# Design review: a minibinder against a Spongiibacter metal-binding protein

The target is a metal-binding protein from Spongiibacter.

Target sequence: MTRLPRFLVALLCLWAANTSLAETTSMTVYKSPTCGCCTAWAEHINRAGVATELHNRQDMHTIKTQLGIPNELQSCHTGTIDGYVFEGHVPAATIERFLAAPPEGAYGLSVPGMPIGSPGMEMGERLDPYAVILLSKDGQHRVYERITELQP

Starting binder sequence: QKVSERELKRFSRKLFRALKKSEEEAYKVLNKFAKKVDPKFAMYMVSGFDNYGNLALGTGNYEKYEKEYYKQMKKILKYYNEQ

Structure prediction before any mutation:
């Protein structure tokens, strides 16, 4: 039997390494059945390359309480991915940056309420500037980022 | 077709008073008002109620979340009145 050339063995090894399947993680989105801006936010997340699984729930306040989201920091919908919480209309780019380097003790981000111009709340070119709030296990929730421009 | 701030405030009070009775009564009030307005504004009215209505139910603080709902809807109404 002739030996396989080193080039063919190297190509097969590279091909096998490159075919390792990474499990694709999707964002779970909890929302009331009637929430249209929640769906629009999920579409913004999808455009940034993150798959979403929408779960219609009747018990939204219970879910938010169990996830440790303070009442004053709540919004219409709640996203979860990689064990982190993303409450409300958080920009996809902000989520990506957070996930790449989560601050110590953080469990997520929140955009409280429904700021005009936030993702899923677009109204032409109008933007009411808003803050993205860091959710911290020590209970000292603080500004993570201030948003002053429309987010793609 | 246009909604005044006075109309919106009265609607918000009626909505949260109805919610205090039952979710079914609240959605009757909400759906009736939503038929009178621009469909995109109606979408925000419903989505806002899903947030602040759930907070009212979960905390029992209906007066607080009626005011928060009205405050948010008033900001959105100003956009539509400026069109």
């Amino acid at each position: 039997m002739t030996r396989l050339p080193r080039f063919l063995v190297a190509l097969l090894c590279l091909w096998a390494a490159n075919t390792s399947l990474a499990e694709t993680t999707s964002m779970t989105v909890y929302k009331s059945p009637t929430c249209g801006c929640c769906t629009a936010w999920a579409e913004h997340i999808n455009r940034a390359g993150v798959a979403t699984e929408l779960h219609n729930r009747q018990d939204m306040h219970t879910i938010k309480t169990q996830l440790g989201i303070p009442n004053e920091l709540q919004s219409c919908h709640t996203g979860t991915i990689d064990g982190y919480v993303f409450e409300g209309h958080v920009p996809a780019a902000t989520i990506e940056r957070f996930l790449a380097a989560p601050p110590e003790g953080a469990y997520g981000l929140s955009v409280p309420g429904m700021p005009i111009g936030s993702p899923g709340m677009e109204m032409g070119e109008r933007l009411d500037p808003y803050a993205v709030i860091l959710l911290s296990k020590d209970g000292q929730h603080r500004v993570y980022e201030r948003i002053t421009e429309l987010q793609p | 077709q246009k909604v005044s701030e006075r109309e919106l405030k009265r609607f918000s009070r009626k909505l949260f008073r109805a919610l205090k009775k039952s979710e079914e009564e609240a959605y009757k009030v909400l759906n009736k008002f939503a038929k009178k307005v621009d469909p995109k504004f109606a979408m925000y009215m419903v989505s806002g109620f899903d947030n602040y209505g759930n907070l009212a139910l979960g905390t029992g603080n209906y007066e607080k979340y009626e005011k928060e709902y009205y405050k948010q809807m008033k900001k959105i109404l100003k956009y539509y009145n400026e069109q």

All structures and binding outcomes here are predictions, with no experimental measurement behind them.

## 1. Y52Q/E82W

Y52Q/E82W against the target: predicted to be strongly unfavorable, so the starting design remains the reference. Binder Y52 and E82 only graze target G113 and R126, respectively, and neither replacement finds a lasting contact. Elsewhere, binder D50 moves a hydrogen bond from target T34 to S32. These small changes do not explain so large a drop.

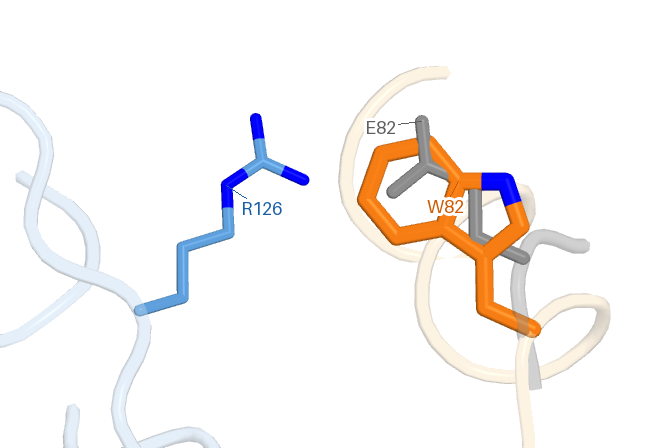
The E82W swap near target R126, with the old side chain in gray, the new one in orange and the target in blue. In every panel, a dashed line is a polar contact in that particular model; the text counts only contacts that most of the models share.

## 2. D50M/I76V

Against the target, the D50M/I76V candidate is predicted to perform worse than the reference. On binder helix 3, D50 hydrogen-bonds to target T34 and the C35 backbone. Methionine lies against the same loop but makes neither bond. On helix 4, the shorter V76 keeps target M123 and loses I116. Either loss could account for the result.

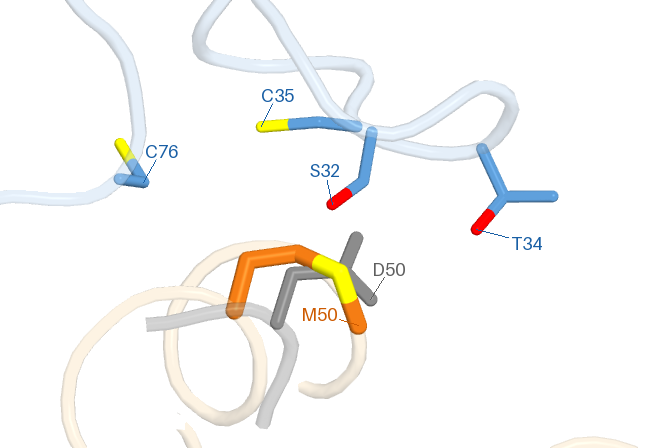
The D50M swap beside target S32, T34, C35 and C76.

## 3. M43F/Y79D

With M43F/Y79D, the binder is expected to hold the target far less firmly. In the reference, binder M43 rests on target G36, and binder Y79 lies against target M123 and R126. The candidate cannot be placed reliably, so its contacts are unknown. A rigid ring may fit poorly at 43, or aspartate may be too small and polar to replace Y79.

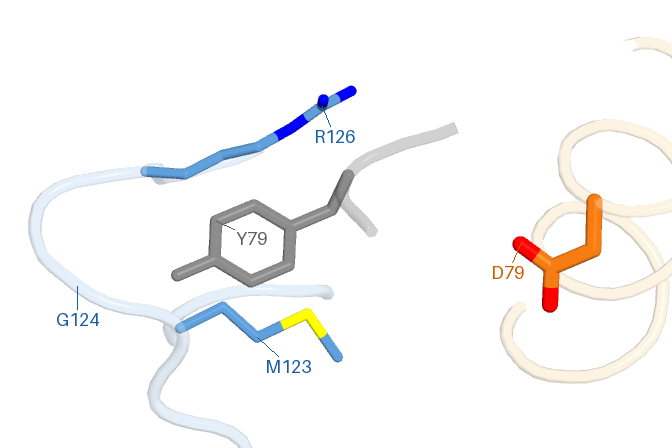
Y79D overlaid on the earlier design's pose, with target M123, G124 and R126.

## 4. S47V/N51E

Introduced into the binder, S47V/N51E gives a predicted affinity that is severely compromised. Binder S47 hydrogen-bonds to the backbone of target G36 and C37, while binder N51 sits against target S75 and C76. No dependable binding mode emerges for the candidate. Valine lacks serine's hydroxyl and glutamate brings a charge into the interface, so both are plausible causes.

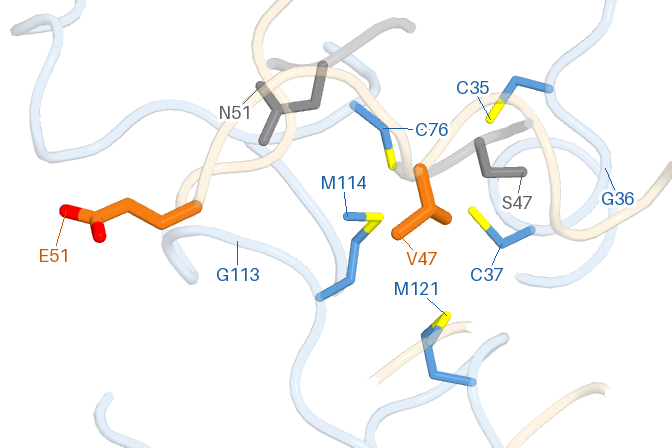
S47V/N51E with target residues including G36, C37, C76 and M114.

## 5. K40R/Y52R

The modelled effect of K40R/Y52R on binding is detrimental. Binder K40 and Y52 make only glancing contact with target E122 and G113, and neither arginine settles on the target. Binder S47 also loses its hydrogen bond to the target G36 backbone. The cost may therefore be indirect, although binder M43 and D50 gain contacts nearby.

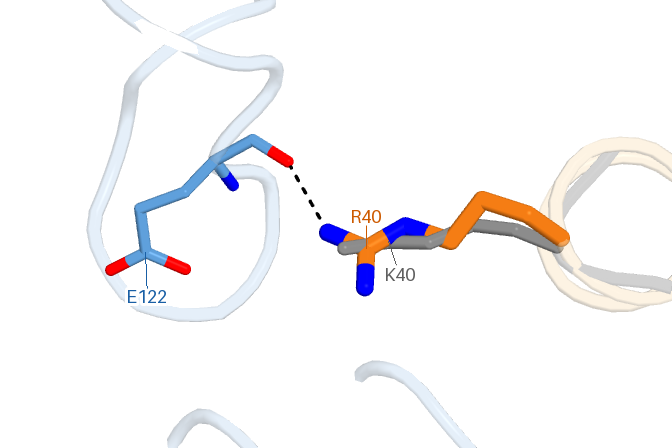
The K40R swap near target E122.

## 6. N54L/Y79W

In the N54L/Y79W candidate, the predicted bond with the target is weaker than in the reference. Binder N54 skims target S32, M60 and H61, whereas leucine settles on M60. Binder W79 meets target M123 and R126, as tyrosine does. Both new side chains find partners, so the contacts leave the decline unexplained.

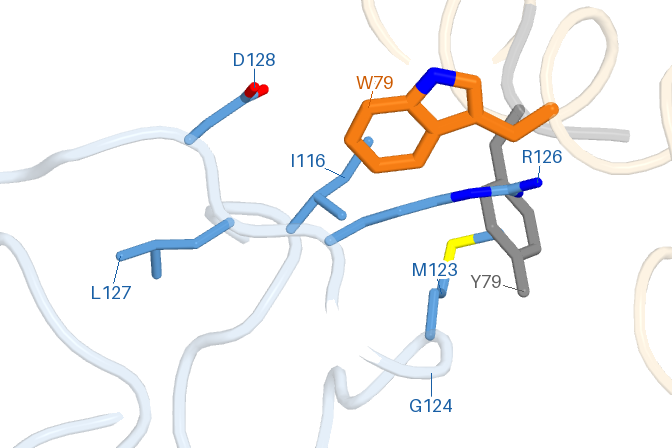
Y79W among target residues including I116, M123, R126 and D128.

## 7. N51K/Q72H

N51K/Q72H against the target: strongly unfavorable in the prediction. Binder K51 reaches target Q74, S75, G113 and M114 and hydrogen-bonds to the Q74 backbone. Binder H72 stays on target M114 but lacks glutamine's bond to its backbone. Binder S47 and D50 also lose their hydrogen bonds to target G36 and T34, respectively. Lysine's wider reach may not repay the cost of partly burying a charge, though its effect cannot be separated from that of histidine.

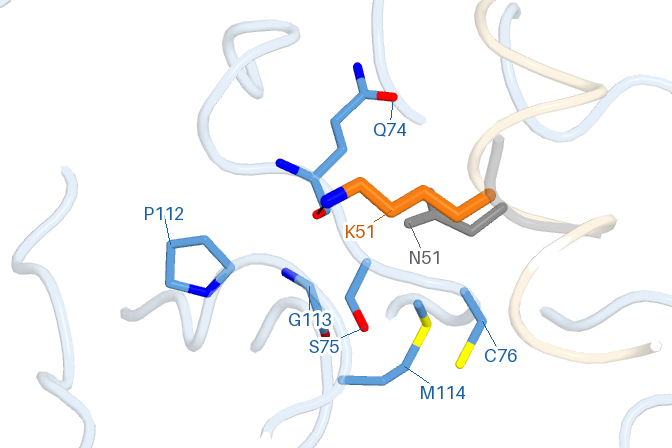
N51K beside target Q74, S75, C76, P112, G113 and M114.

## 8. G58H/I76L

Against the target, the G58H/I76L candidate is predicted to perform about on par with the reference. Binder H58 makes fuller contact with target H61 than glycine does, while binder L76 keeps target I116 and gives up M123. The changes may offset each other, or both may matter little. Neither swap is kept.

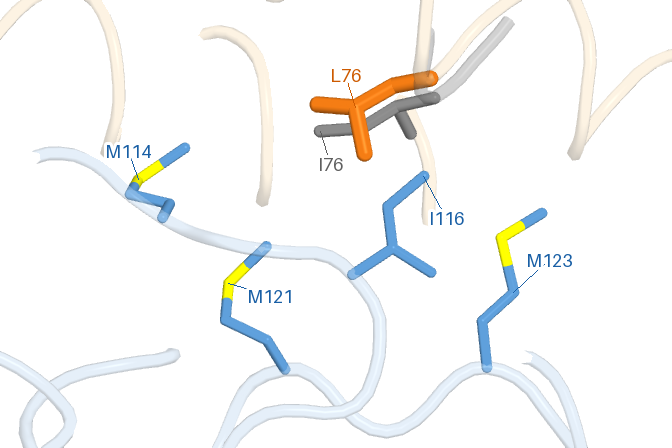
I76L with target M114, I116, M121 and M123.

## 9. D50L/T59I

With D50L/T59I, the modelled binder holds the target much less firmly. Like methionine in candidate 2, binder L50 touches target S32 and C35 but loses the hydrogen bonds to T34 and the C35 backbone. Binder I59 gains closer contact with target N71, while binder Q72 loses its packing against target M114. Both hydrophobic replacements of D50 accompany a decline, which suggests that this target loop prefers a polar partner.

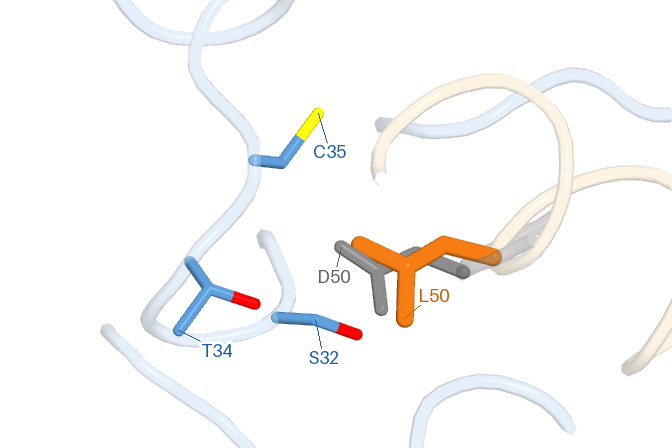
D50L next to target S32, T34 and C35.

## 10. V46M/N51E

Introduced into the binder, V46M/N51E gives a computed affinity that is compromised. Binder V46 sits against target T34, which the longer methionine only brushes. Binder E51 retains target S75 and C76 and adds G113, but none of these offers an opposite charge. Looser packing at 46 or an unpaired charge at 51 could be responsible.

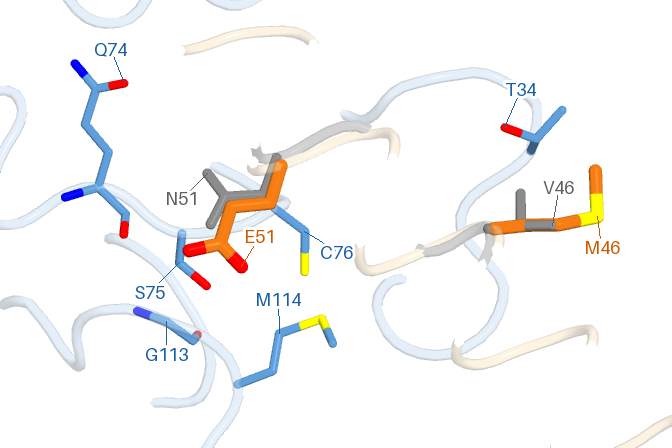
V46M/N51E with target T34, Q74, S75, C76, G113 and M114.

## 11. M43G/Y65H

The predicted effect of M43G/Y65H on binding is highly detrimental. Glycine removes the binder side chain that covers target G36, and binder H65 loses tyrosine's faint contact with target N71. The hydrogen bonds from binder Y44 to the target E122 backbone and from binder D50 to target T34 also disappear. Glycine tends to destabilize helices, so it may loosen helix 3 as well as leave a gap.

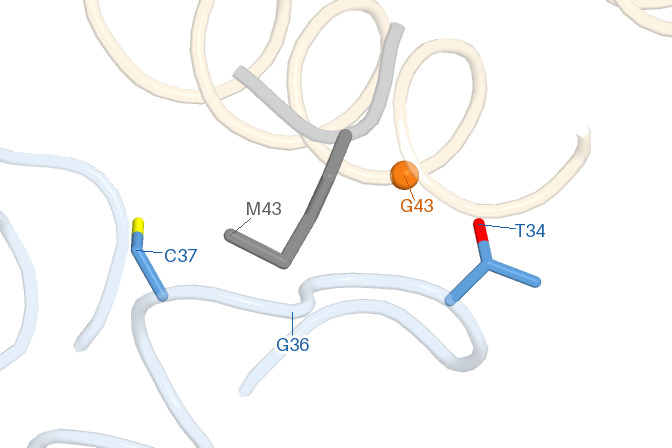
M43G beside target T34, G36 and C37.

## 12. Y44F/N54D

In the Y44F/N54D candidate, the predicted bond with the target is stronger than in the reference. Binder D54 turns asparagine's marginal contacts into steady ones with target M60 and H61, including a hydrogen bond to the H61 backbone. Binder F44 keeps target M121 and M123 but gives up C37, M114 and tyrosine's bond to the E122 backbone.

The added contacts point toward D54, but neither swap is tested alone. Both are carried forward, and this candidate becomes the reference.

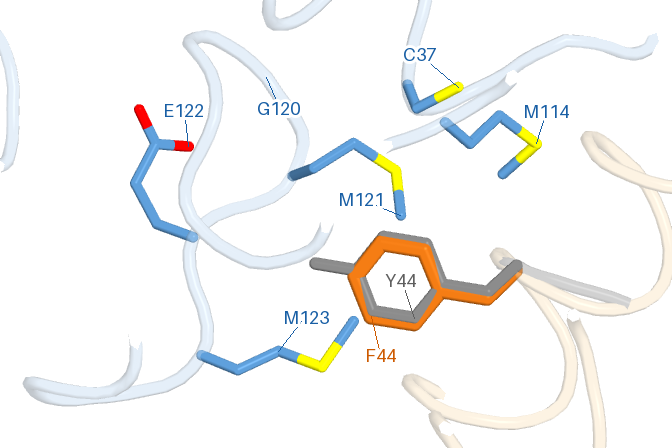
Y44F among target residues including C37, M114, M121, E122 and M123.

## 13. N51L/Q72L

N51L/Q72L against the target: predicted to be favorable. Binder L51 keeps target S75 and C76 and extends to Q74, G113 and M114, while binder L55 releases target Q74. Binder L72 stays against target M114 without glutamine's backbone hydrogen bond.

Leucine at 51 covers much the same surface as lysine in candidate 7, which suggests that this site suits an uncharged, hydrophobic side chain. Both swaps join Y44F/N54D in the new reference.

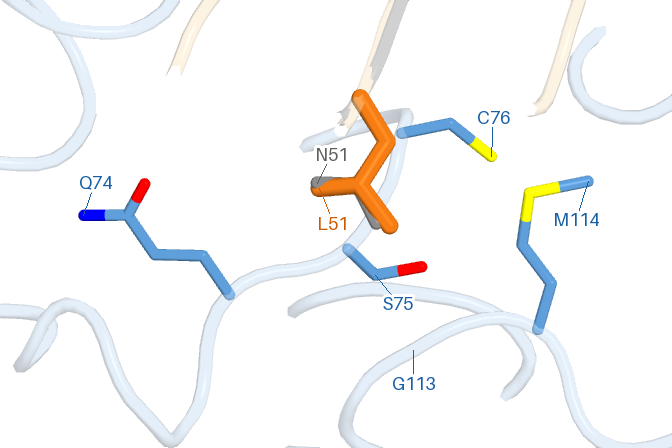
N51L with target Q74, S75, C76, G113 and M114.

## 14. V46I/L72Q

Against the target, the V46I/L72Q candidate is expected to perform about as well as the reference, which stays unchanged. Binder I46 meets target T34 as valine does, and binder Q72 recovers its hydrogen bond to the target M114 backbone. Unless the swaps cancel, position 72 accepts either residue, making N51L the likelier source of the gain in candidate 13.

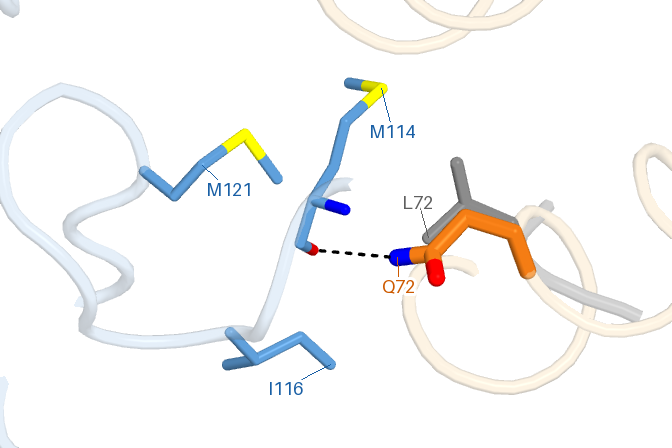
L72Q near target M114, I116 and M121.

## 15. S47L/G48L

With S47L/G48L, the binder is predicted to hold the target far less firmly. Binder L47 touches target C35 but loses serine's bonds to the G36 and C37 backbone, and binder L48 presses on target M114. Binder M43, V46 and D50 lose their packing against target G36, T34 and S32, respectively. This suggests that added bulk pushes helix 3 away where it needs to approach closely.

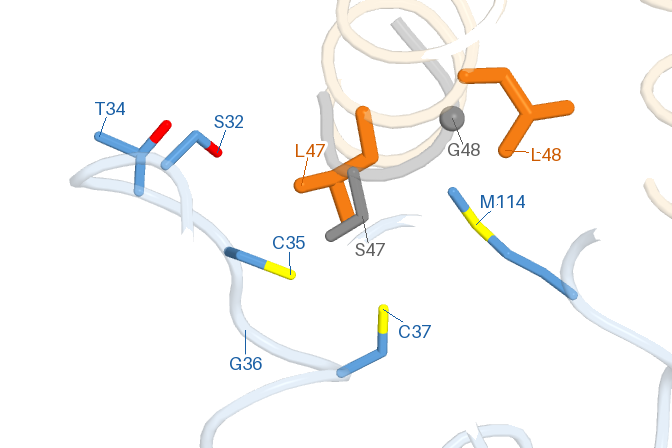
S47L/G48L beside target S32, T34, C35, G36, C37 and M114.

## 16. L51R/K78R

Introduced into the binder, L51R/K78R gives a predicted affinity that is sharply reduced. Binder position 78 has no lasting target contact with either residue, so suspicion falls on 51. Arginine there keeps most of leucine's partners and hydrogen-bonds to the target Q74 backbone. As with lysine, that bond probably fails to compensate for drawing a charge out of water.

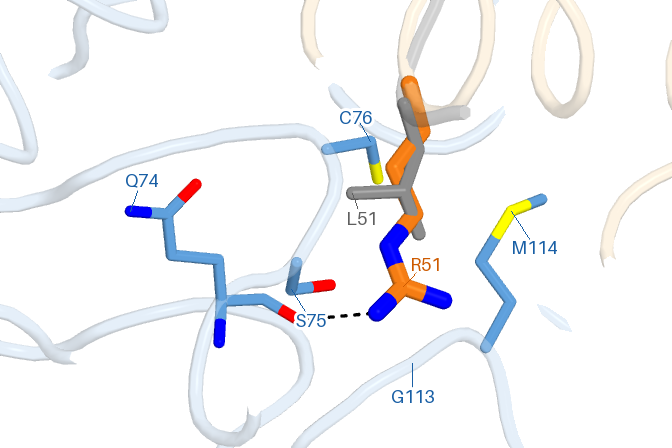
L51R with target Q74, S75, C76, G113 and M114.

## 17. F44V/L51M

The computed effect of F44V/L51M on binding is about neutral, and neither swap is kept. Binder V44 still reaches target M121 and M123, so an aromatic ring appears dispensable there. Binder M51 covers target S75, C76, G113 and M114, missing only Q74. This fits a preference for hydrophobic side chains at 51 that extends beyond leucine.

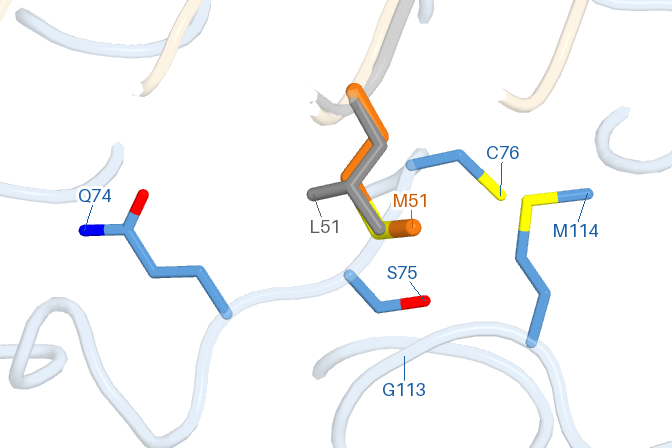
L51M with target Q74, S75, C76, G113 and M114.

## The final design and what the target wants

The best design is candidate 13, which carries Y44F/N51L/N54D/Q72L. It is predicted to bind far better than the starting design, and its interface is modelled with confidence.

Final binder sequence: QKVSERELKRFSRKLFRALKKSEEEAYKVLNKFAKKVDPKFAMFMVSGFDLYGDLALGTGNYEKYEKEYYKLMKKILKYYNEQ

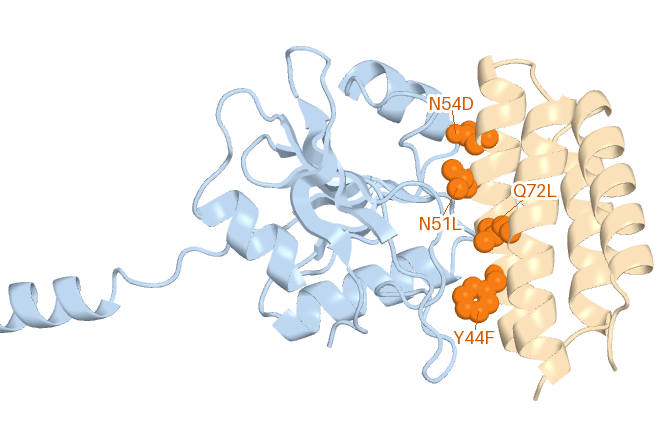
The whole final complex, with the target in pale blue, the binder in pale orange and side chains that differ from the start as orange spheres.

The predictions favor a binder whose helix 3 lies close to the target stretch from S32 to C37. Binder S47 supplies a small hydrogen-bonding side chain for the target G36 and C37 backbone, and binder D50 bonds to target T34 and C35. Binder M43 and a branched valine or isoleucine at 46 provide the surrounding packing. Farther along, aspartate is the favored residue among those tried at 54, facing target M60 and H61.

Beside these polar anchors, the predictions favor hydrophobic side chains: leucine or methionine at binder 51, between the target's Q74–C76 and G113–M114 loops, and phenylalanine or valine at binder 44, against target M121 and M123. On helix 4, they support leucine or glutamine at 72, isoleucine or leucine at 76, and tyrosine at 79. The final model also shows binder K40 bonding to the target E122 backbone and binder K75 forming a salt bridge with target D128, though neither contribution is isolated.

The predictions argue against charge of either sign at binder 51, hydrophobic replacements at 47 or 50, and added bulk across 47 and 48. Every candidate that replaces M43, Y52 or Y79 also fares worse, although Y52 makes little direct contact. Because all swaps come in pairs, these preferences are inferences, best supported where several candidates agree.